# A helical minibinder against a gene transfer agent protein

Target, a gene transfer agent protein from Rhodobacterales (possibly a single domain of it): MSASEEVQNLIQTTLRADAEVGSIVGDRIYDQAPPGTSRIYPDITFGPSDYAPENLQCLTSREETFQLDCWTRDHGRLASCRVLVDAVKDALHNADLSLSTNALVLIQVEQVRVFRDPDGLTGHGVIQVTASVEEAA

Starting binder, 70 residues: SEVEEEIEQMNEEQLEALIALRERMIAQLREIEAEKGPTERTTGWIELLTARLASAREMLERKRAERLNQ

Here is the predicted structure of the unmutated complex.
């Protein structure tokens, strides 16, 4: 399992176990959400990842970056999306978490954005998360 | 160790990137300490990363010296 996959799984597990996040989305934290007819809002999905240049990906110290997408439907209002985004930030930013193979030095929320999707009904929160990973001795 | 063996195989660009990443991690840990005070976790990471940073810097200096002597 790559460090990127390990960190993504840790994020998913952490958010599912968090009391506030769990009260909002339950277990609805997906790499790929169910199709629209089966999708239940609110939920969280993993978005695109950015990669370091190939020659820098295998260093003993590296930074893994993830996008989380928070999705809400509250008649076009964004307040519920902001609440969810804040709960995710509180669960992850500088959290004392552990990986099994490598060492997680830091996990930080770098940026958050909340906006309304073009349908006028869906709130969308974009969260940029960075995990600093050090290879275990 | 495996960590030390891996830095021996890195080129200068990789070592420069490794050094920069570790410097940033130490800076971020010190910001946390400045805000919330030092803990066993933050102190331990700063100590370990400082030692590994020193090793990477020595290796980079060696690689630069070898290149300039050719």
């Amino acid at each position: 399992m790559s460090a990127s996959e390990e960190v993504q799984n840790l994020i998913q597990t952490t958010l599912r176990a968090d009391a506030e996040v769990g009260s909002i989305v339950g277990d609805r934290i997906y790499d790929q959400a169910p199709p629209g007819t089966s999708r239940i809002y609110p939920d969280i999905t993993f978005g695109p990842s950015d990669y370091a240049p190939e020659n820098l990906q295998c260093l003993t110290s590296r930074e893994e970056t993830f996008q989380l997408d928070c999705w809400t439907r509250d008649h076009g209002r964004l307040a519920s999306c902001r609440v969810l985004v804040d709960a995710v930030k509180d669960a992850l930013h500088n959290a004392d978490l552990s990986l099994s193979t490598n060492a997680l030095v830091l996990i930080q929320v770098e940026q958050v954005r909340v906006f309304r999707d073009p349908d006028g009904l869906t709130g969308h929160g974009v969260i940029q998360v960075t995990a600093s990973v050090e290879e275990a001795a | 160790s495996e960590v030390e063996e891996e830095i021996e195989q890195m080129n200068e660009e990789q070592l420069e990137a490794l050094i920069a990443l570790r410097e940033r991690m130490i800076a971020q840990l010190r910001e946390i300490e400045a805000e919330k005070g030092p803990t066993e976790r933050t102190t331990g990471w700063i100590e370990l990363l400082t030692a590994r940073l020193a090793s990477a810097r020595e290796m980079l200096e060696r690689k630069r010296a070898e290149r300039l002597n050719q």

The site combines strands and loops. The target's strands contribute Ser61 to Glu63, Val105, Leu106, Gln108, Ser132 and Glu134. Its loops add Asn55 to Thr60, Glu135 to Ala137, and residues around Asn94, Asp96 and Leu104. The binder meets this surface with three helices.

All complexes described here are models, and every binding outcome is predicted from them rather than measured. Each step edits the running best, initially the starting binder, and is compared with it. Residues numbered 52 or below belong to the binder in this account, and higher numbers to the target.

## Step 1: p.Glu6Asn

This edit in helix 1 is predicted to be tolerated, with essentially no change. The binder's Glu6 rests against target Thr60, close to the like charge of Glu135. Asparagine removes that charge but keeps no lasting contact with the target, so relief from repulsion may offset the lost packing. The starting binder remains the running best.

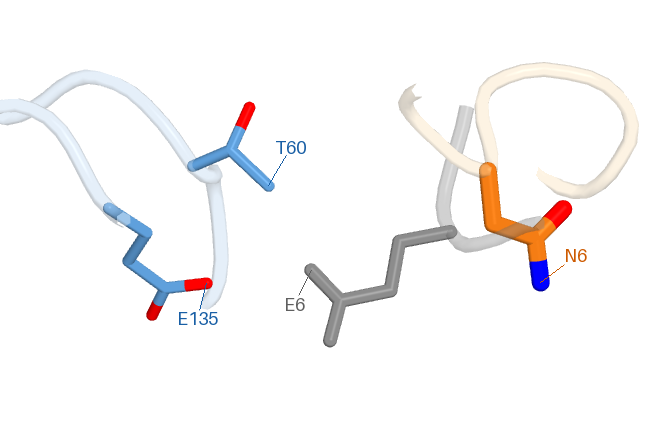
The p.Glu6Asn edit near Thr60 and Glu135, with the old side chain in gray, the new one in orange and target residues in blue. These views use one predicted model apiece and draw its polar contacts as dashes; some don't hold up in repeat predictions, and the text doesn't count them.

## Step 2: p.Leu21Lys

The calculation favors this edit in helix 2. Leu21 only grazes target Ser61, Arg62 and Glu63. Lysine hydrogen-bonds to Ser61 and to the backbone of Ser61 and Arg62, and lies against Glu63. A side chain with reach and a hydrogen-bond donor plausibly suits this polar strand better than a hydrocarbon does.

Elsewhere, binder Glu6 engages target Leu59 and no longer sits close to Glu135, although Glu2 now does. This variant becomes the running best.

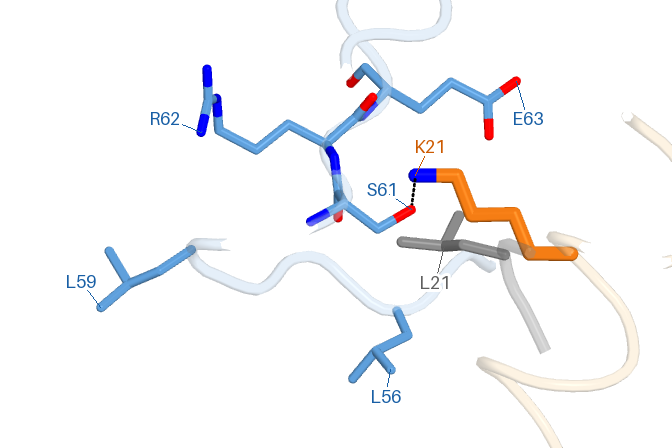
The p.Leu21Lys edit beside target Ser61, Arg62 and Glu63.

## Step 3: p.Val3Glu

Glutamate at this helix 1 position is predicted to be damaging. It replaces valine's packing against target Thr60 with a hydrogen bond. Meanwhile, binder Glu6 loses its packing against Thr60 and Arg22 loses its hydrogen bond to it. The new bond apparently does not repay the disturbance around the threonine, and Val3 stays.

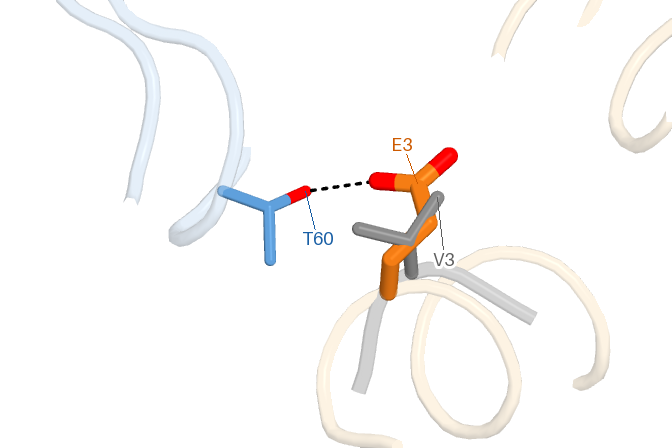
The p.Val3Glu edit next to target Thr60.

## Step 4: p.Lys21Glu

Reversing the charge at position 21 is strongly disfavored by the calculation. The variant cannot be placed reliably on the target, so its contacts are unknown. A carboxylate cannot donate hydrogen bonds as lysine does at Ser61 and Arg62, and it would probably be repelled by target Glu63. Lys21 is kept.

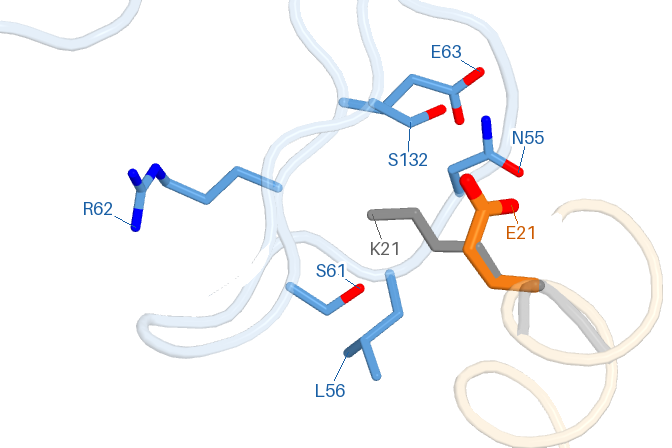
The p.Lys21Glu variant laid onto the earlier pose, near target Ser61, Arg62 and Glu63.

## Step 5: p.Leu48Phe

This edit in helix 3 is predicted to be damaging. Leu48 touches the small target residue Ala137, whereas phenylalanine lies against Glu134. Binder Trp45 loses its own contact with Glu134, and Leu29 and Arg41 lose contacts with Val105. Although some contacts form elsewhere, the ring seems to unsettle its neighbors, and the edit is dropped.

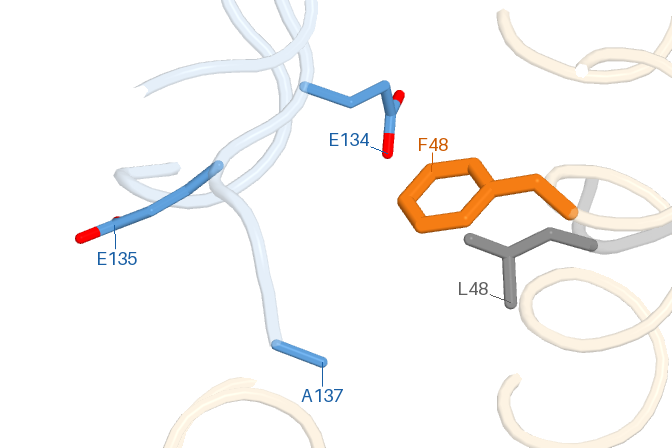
The p.Leu48Phe edit with target Glu134, Glu135 and Ala137.

## Step 6: p.Lys21Asp

Aspartate at this helix 2 position is predicted to be severely damaging. As with glutamate, the model gives no trustworthy arrangement of the complex. Both acids give up lysine's donor group and would bring negative charge toward target Glu63, which suggests a chemical mismatch at either length. The running best is unchanged.

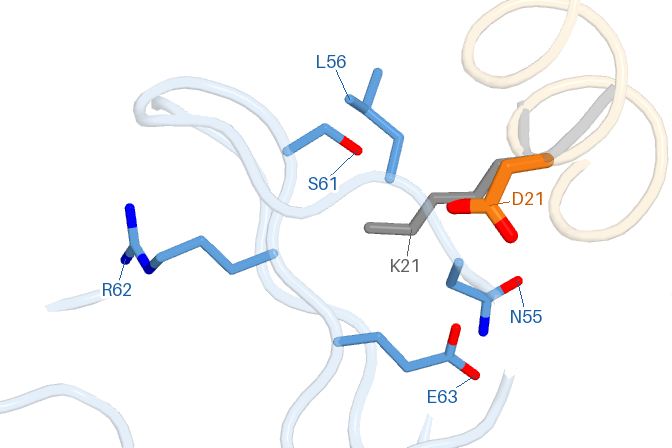
The p.Lys21Asp variant superimposed on the earlier pose, by target Ser61, Arg62 and Glu63.

## Step 7: p.Leu29Phe

The calculation strongly disfavors this edit in helix 2. Leucine nestles against target Val105 and Leu106, while phenylalanine keeps only Leu106. The hydrogen bond from binder Arg22 to Thr60 also disappears. A rigid ring may fit this aliphatic patch poorly, though these modest contact changes do not fully explain so large a penalty. Leu29 remains.

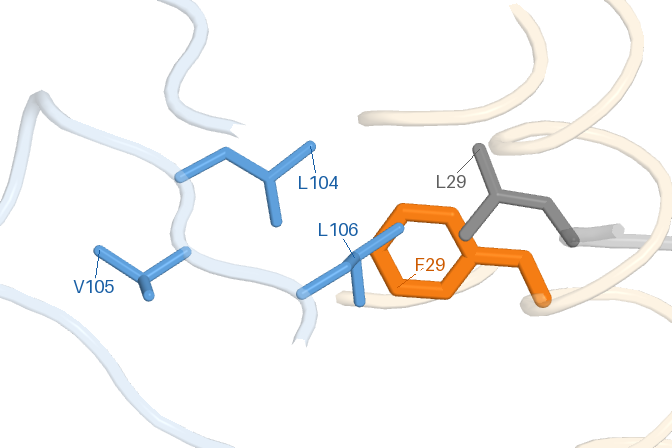
The p.Leu29Phe edit facing target Leu104, Val105 and Leu106.

## Step 8: p.Glu6Leu

Leucine here is disfavored by the calculation. In the running best, Glu6 of helix 1 lies along target Cys58, Leu59 and Thr60, hydrogen-bonding to Thr60 and to the loop backbone. Leucine still touches Leu59 and Thr60 but cannot form those bonds, and binder Val3 loses its contact with Thr60.

The loop appears to prefer a polar partner. Asparagine was tolerated without lasting contacts, but in the starting binder, where Glu6 had not formed these bonds. Glu6 is retained.

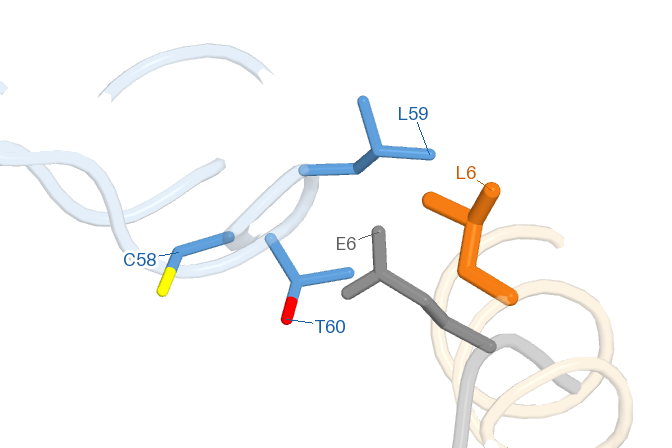
The p.Glu6Leu edit along target Cys58, Leu59 and Thr60.

## Step 9: p.Val3Ala

Shortening this helix 1 side chain is predicted to be damaging. Alanine still touches target Thr60, but the packing of Glu6 and the hydrogen bond of Arg22 to that residue are lost, just as with glutamate at position 3. Valine's branched shape may help seat Thr60 among these binder residues, and it stays.

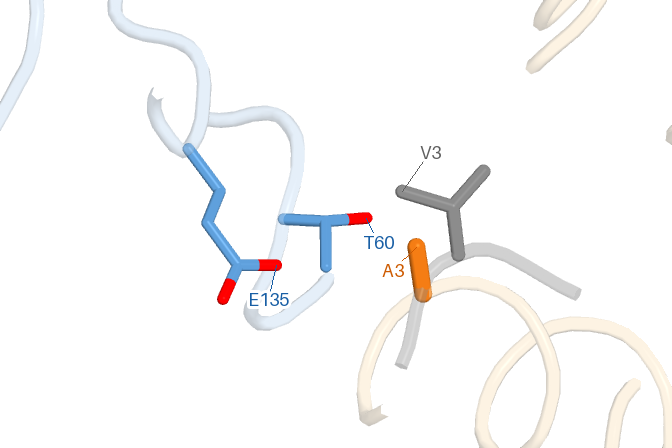
The p.Val3Ala edit near target Thr60 and Glu135.

## Step 10: p.Glu6Gly

The calculation disfavors glycine at position 6. The packing and hydrogen bonds with target Cys58 to Thr60 vanish, and binder Val3 also parts from Thr60. Glu2 no longer sits close to Glu135, but that relief is evidently insufficient. Glycine may also loosen helix 1, and the edit is not carried forward.

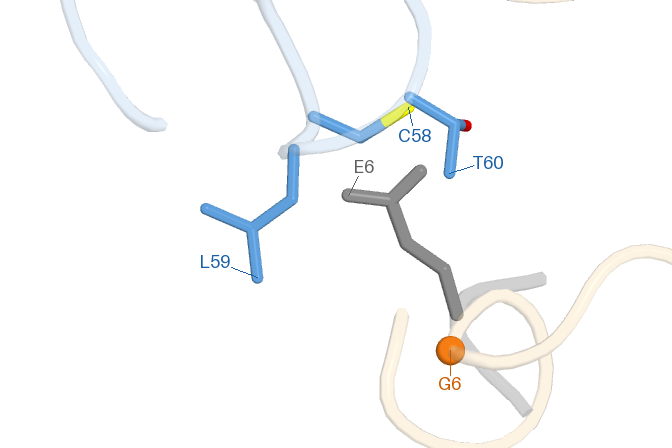
The p.Glu6Gly edit opposite target Cys58, Leu59 and Thr60.

## Step 11: p.Lys21His

Histidine is predicted to be tolerated, performing about as well as lysine. It gives up the hydrogen bonds at target Ser61 and Arg62 and instead rests against Leu56 and Glu63. Those bonds therefore seem replaceable. What the two residues share may matter more: a sizable, polar, non-acidic side chain that reaches Glu63. With no clear gain, Lys21 remains.

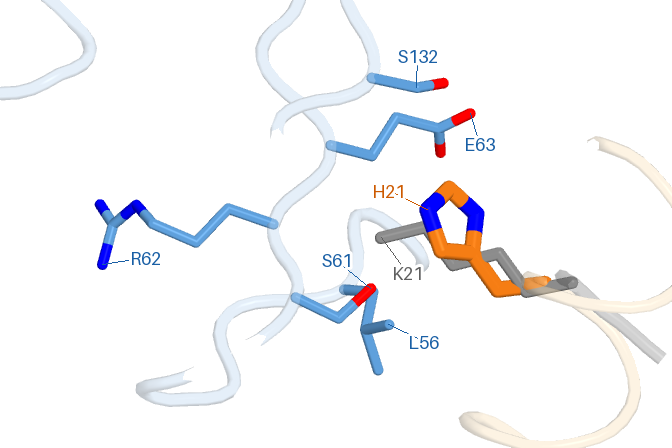
The p.Lys21His edit among target Leu56, Ser61, Arg62 and Glu63.

## Step 12: p.Lys36Phe

This edit in helix 2 is predicted to be highly damaging. Lys36 makes only glancing contact with target Asn94, yet the phenylalanine variant has no dependable modeled position on the target. The contacts do not explain this result. An effect on the binder's own structure is possible but unproven, and Lys36 is kept.

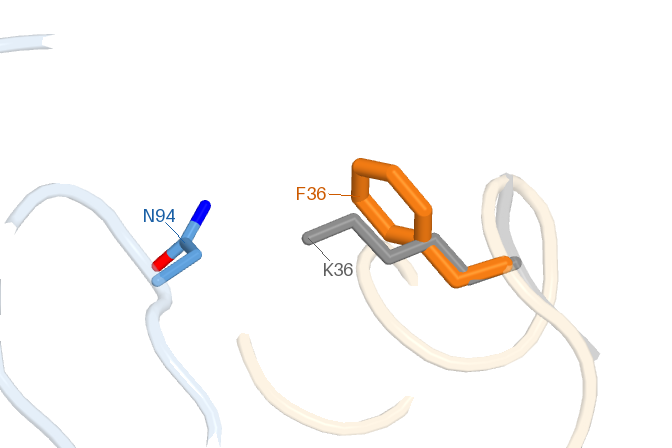
The p.Lys36Phe variant laid onto the earlier pose, near target Asn94.

## Step 13: p.Leu49Ser

Serine at this helix 3 position is disfavored by the calculation. Leu49 leans against target Glu134, while serine makes no persistent contact, and binder Arg22 loses its bond to Thr60. Glutamate has a hydrocarbon stem as well as a charged tip, and leucine probably supplies cover that serine is too small to give. The running best keeps Leu49.

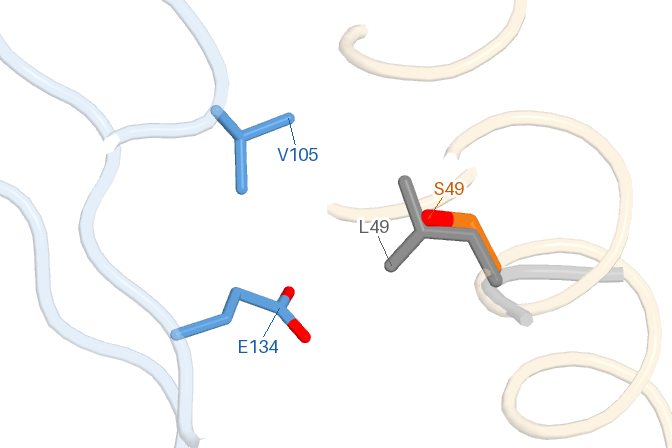
The p.Leu49Ser edit beside target Val105 and Glu134.

## Step 14: p.Lys21Ser

The calculation comes out strongly against serine at position 21. It hydrogen-bonds to target Glu54 but has none of lysine's contacts with Ser61 to Glu63. Binder Arg22 switches its hydrogen bond from Thr60 to Ser61, and Met25 leaves Val105. Polarity alone appears insufficient without the size to reach the strand, so the edit is discarded.

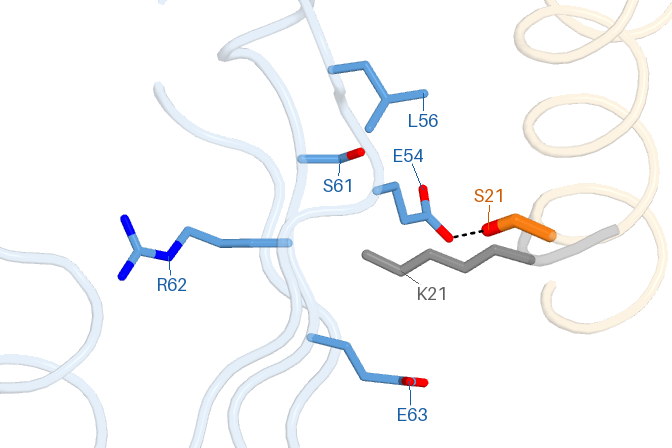
The p.Lys21Ser edit with target Glu54, Ser61, Arg62 and Glu63.

## Step 15: p.Leu48Tyr

Tyrosine at this helix 3 position is predicted to be damaging. Like phenylalanine, it trades target Ala137 for Glu134, and it adds a hydrogen bond to the Glu135 backbone. Binder Arg52, however, loses both its bond to that backbone and its salt bridge with Glu134. Either aromatic ring seems to intrude on partners that Glu134 already has. Leu48 stays.

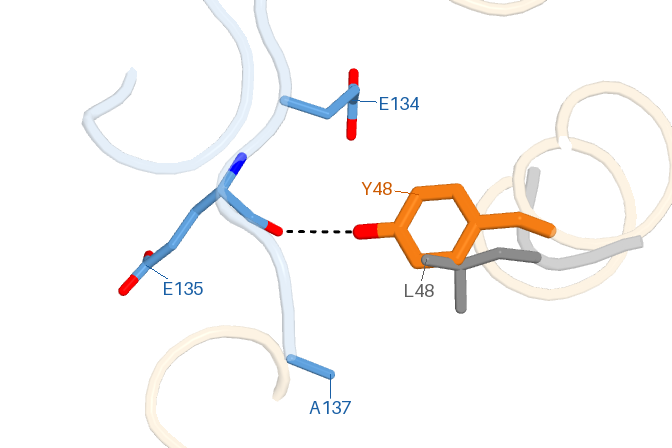
The p.Leu48Tyr edit near target Glu134, Glu135 and Ala137.

## Step 16: p.Arg22Ser

The calculation disfavors this edit in helix 2. Arginine links two parts of the site, hydrogen-bonding to target Thr60 and forming a salt bridge with Glu134. Serine maintains neither interaction, and binder Met25 also loses touch with Glu134. Length and positive charge both plausibly matter here, and Arg22 is retained.

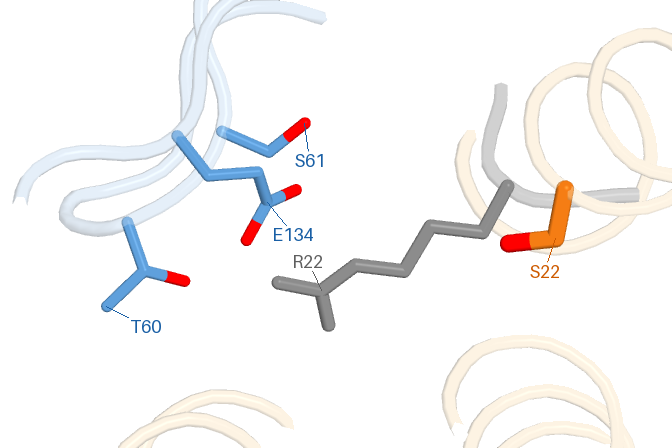
The p.Arg22Ser edit by target Thr60, Ser61 and Glu134.

## Step 17: p.Glu2Lys

Reversing this charge in helix 1 is predicted to be advantageous. Glu2 sits close to the like charge of target Glu135, whereas lysine lies against that residue and forms a salt bridge with it. Binder Arg52 also gains a hydrogen bond to the Ala136 backbone. Turning repulsion into attraction is the likely source of the gain. Lys2 joins Lys21 in the new running best.

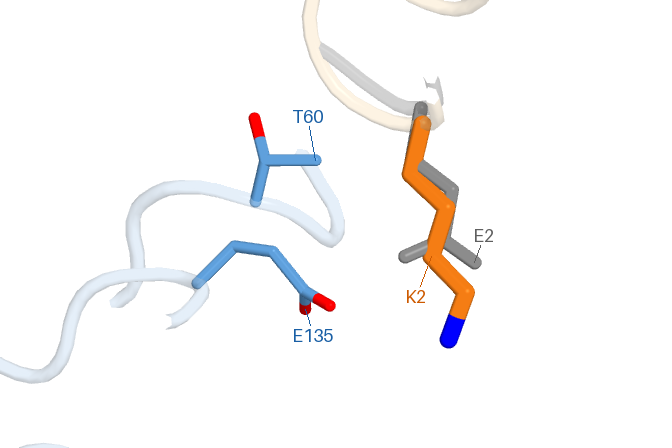
The p.Glu2Lys edit near target Thr60 and Glu135.

## Step 18: p.Arg41Asn

This edit in helix 3 is favored by the calculation. Arginine forms a salt bridge with target Asp96 and hydrogen-bonds to the backbone of Leu104 and Val105, while asparagine makes just a hydrogen bond to Asp96. Farther away, binder Ala17 and Leu18 gain contact with Leu56, Lys21 meets Asn55, and Gln28 loses its bond to Gln108.

The local contacts do not explain the gain, though the shorter side chain may let the binder settle differently. Asn41 is carried into the running best.

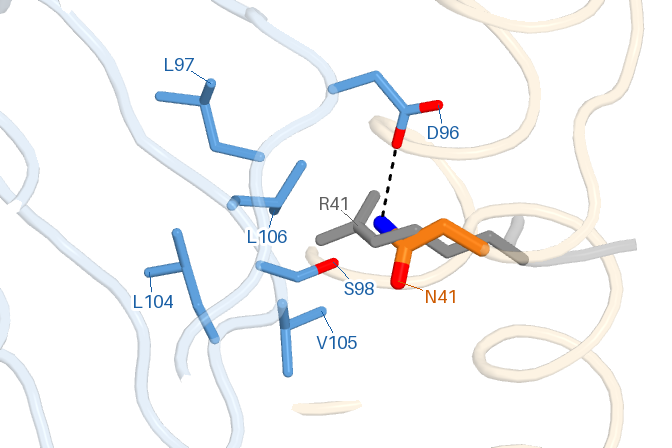
The p.Arg41Asn edit beside target Asp96, Leu104 and Val105.

## Step 19: p.Leu48Ile

Isoleucine is predicted to be tolerated, with no appreciable change. It preserves the contact of helix 3 with target Ala137, which both aromatic residues lost. Binder Lys21 gains a salt bridge with Glu63, while Asn41 and Arg52 lose their bonds to Asp96 and Ala136, respectively. An aliphatic side chain of this size seems sufficient, and the running best keeps Leu48.

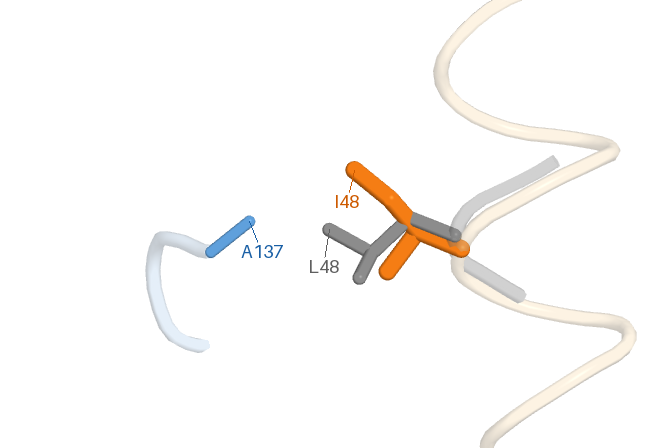
The p.Leu48Ile edit against target Ala137.

## The resulting design

The best design overall carries p.Glu2Lys + p.Leu21Lys + p.Arg41Asn. The calculation strongly favors it over the starting binder and models its interface with confidence.

Final sequence: SKVEEEIEQMNEEQLEALIAKRERMIAQLREIEAEKGPTENTTGWIELLTARLASAREMLERKRAERLNQ

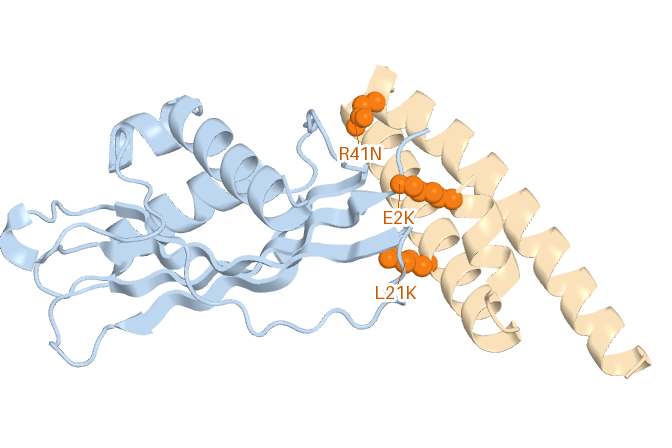
The final complex, with the target in pale blue, the binder in pale orange and the side chains that differ from the start as orange spheres.

## What this target wants from a binder

The predictions favor positive charge facing the target's Glu134 and Glu135, supplied by binder Lys2, Arg22 and Arg52. Opposite Ser61 to Glu63, they favor a sizable, polar, non-acidic residue at position 21, either lysine or histidine. At the loop around Thr60, they prefer the branched Val3 together with the hydrogen-bonding Glu6. Near Asp96, they prefer asparagine to arginine at position 41, for reasons that remain uncertain.

For packing, the predictions favor aliphatic side chains of moderate size: Leu29 against Val105 and Leu106, leucine or isoleucine at 48 against Ala137, and Leu49 against Glu134. Met25 and Trp45 also cover Val105 and Glu134 in the model, although neither was edited.

The calculation weighs most heavily against an acid or serine at 21 and phenylalanine at 29 or 36. It also disfavors aromatic rings at 48, serine at 22 or 49, glutamate or alanine at 3, and leucine or glycine at 6. Several of these edits add a hydrogen bond while neighboring contacts are lost, so a new bond is best judged together with what it displaces.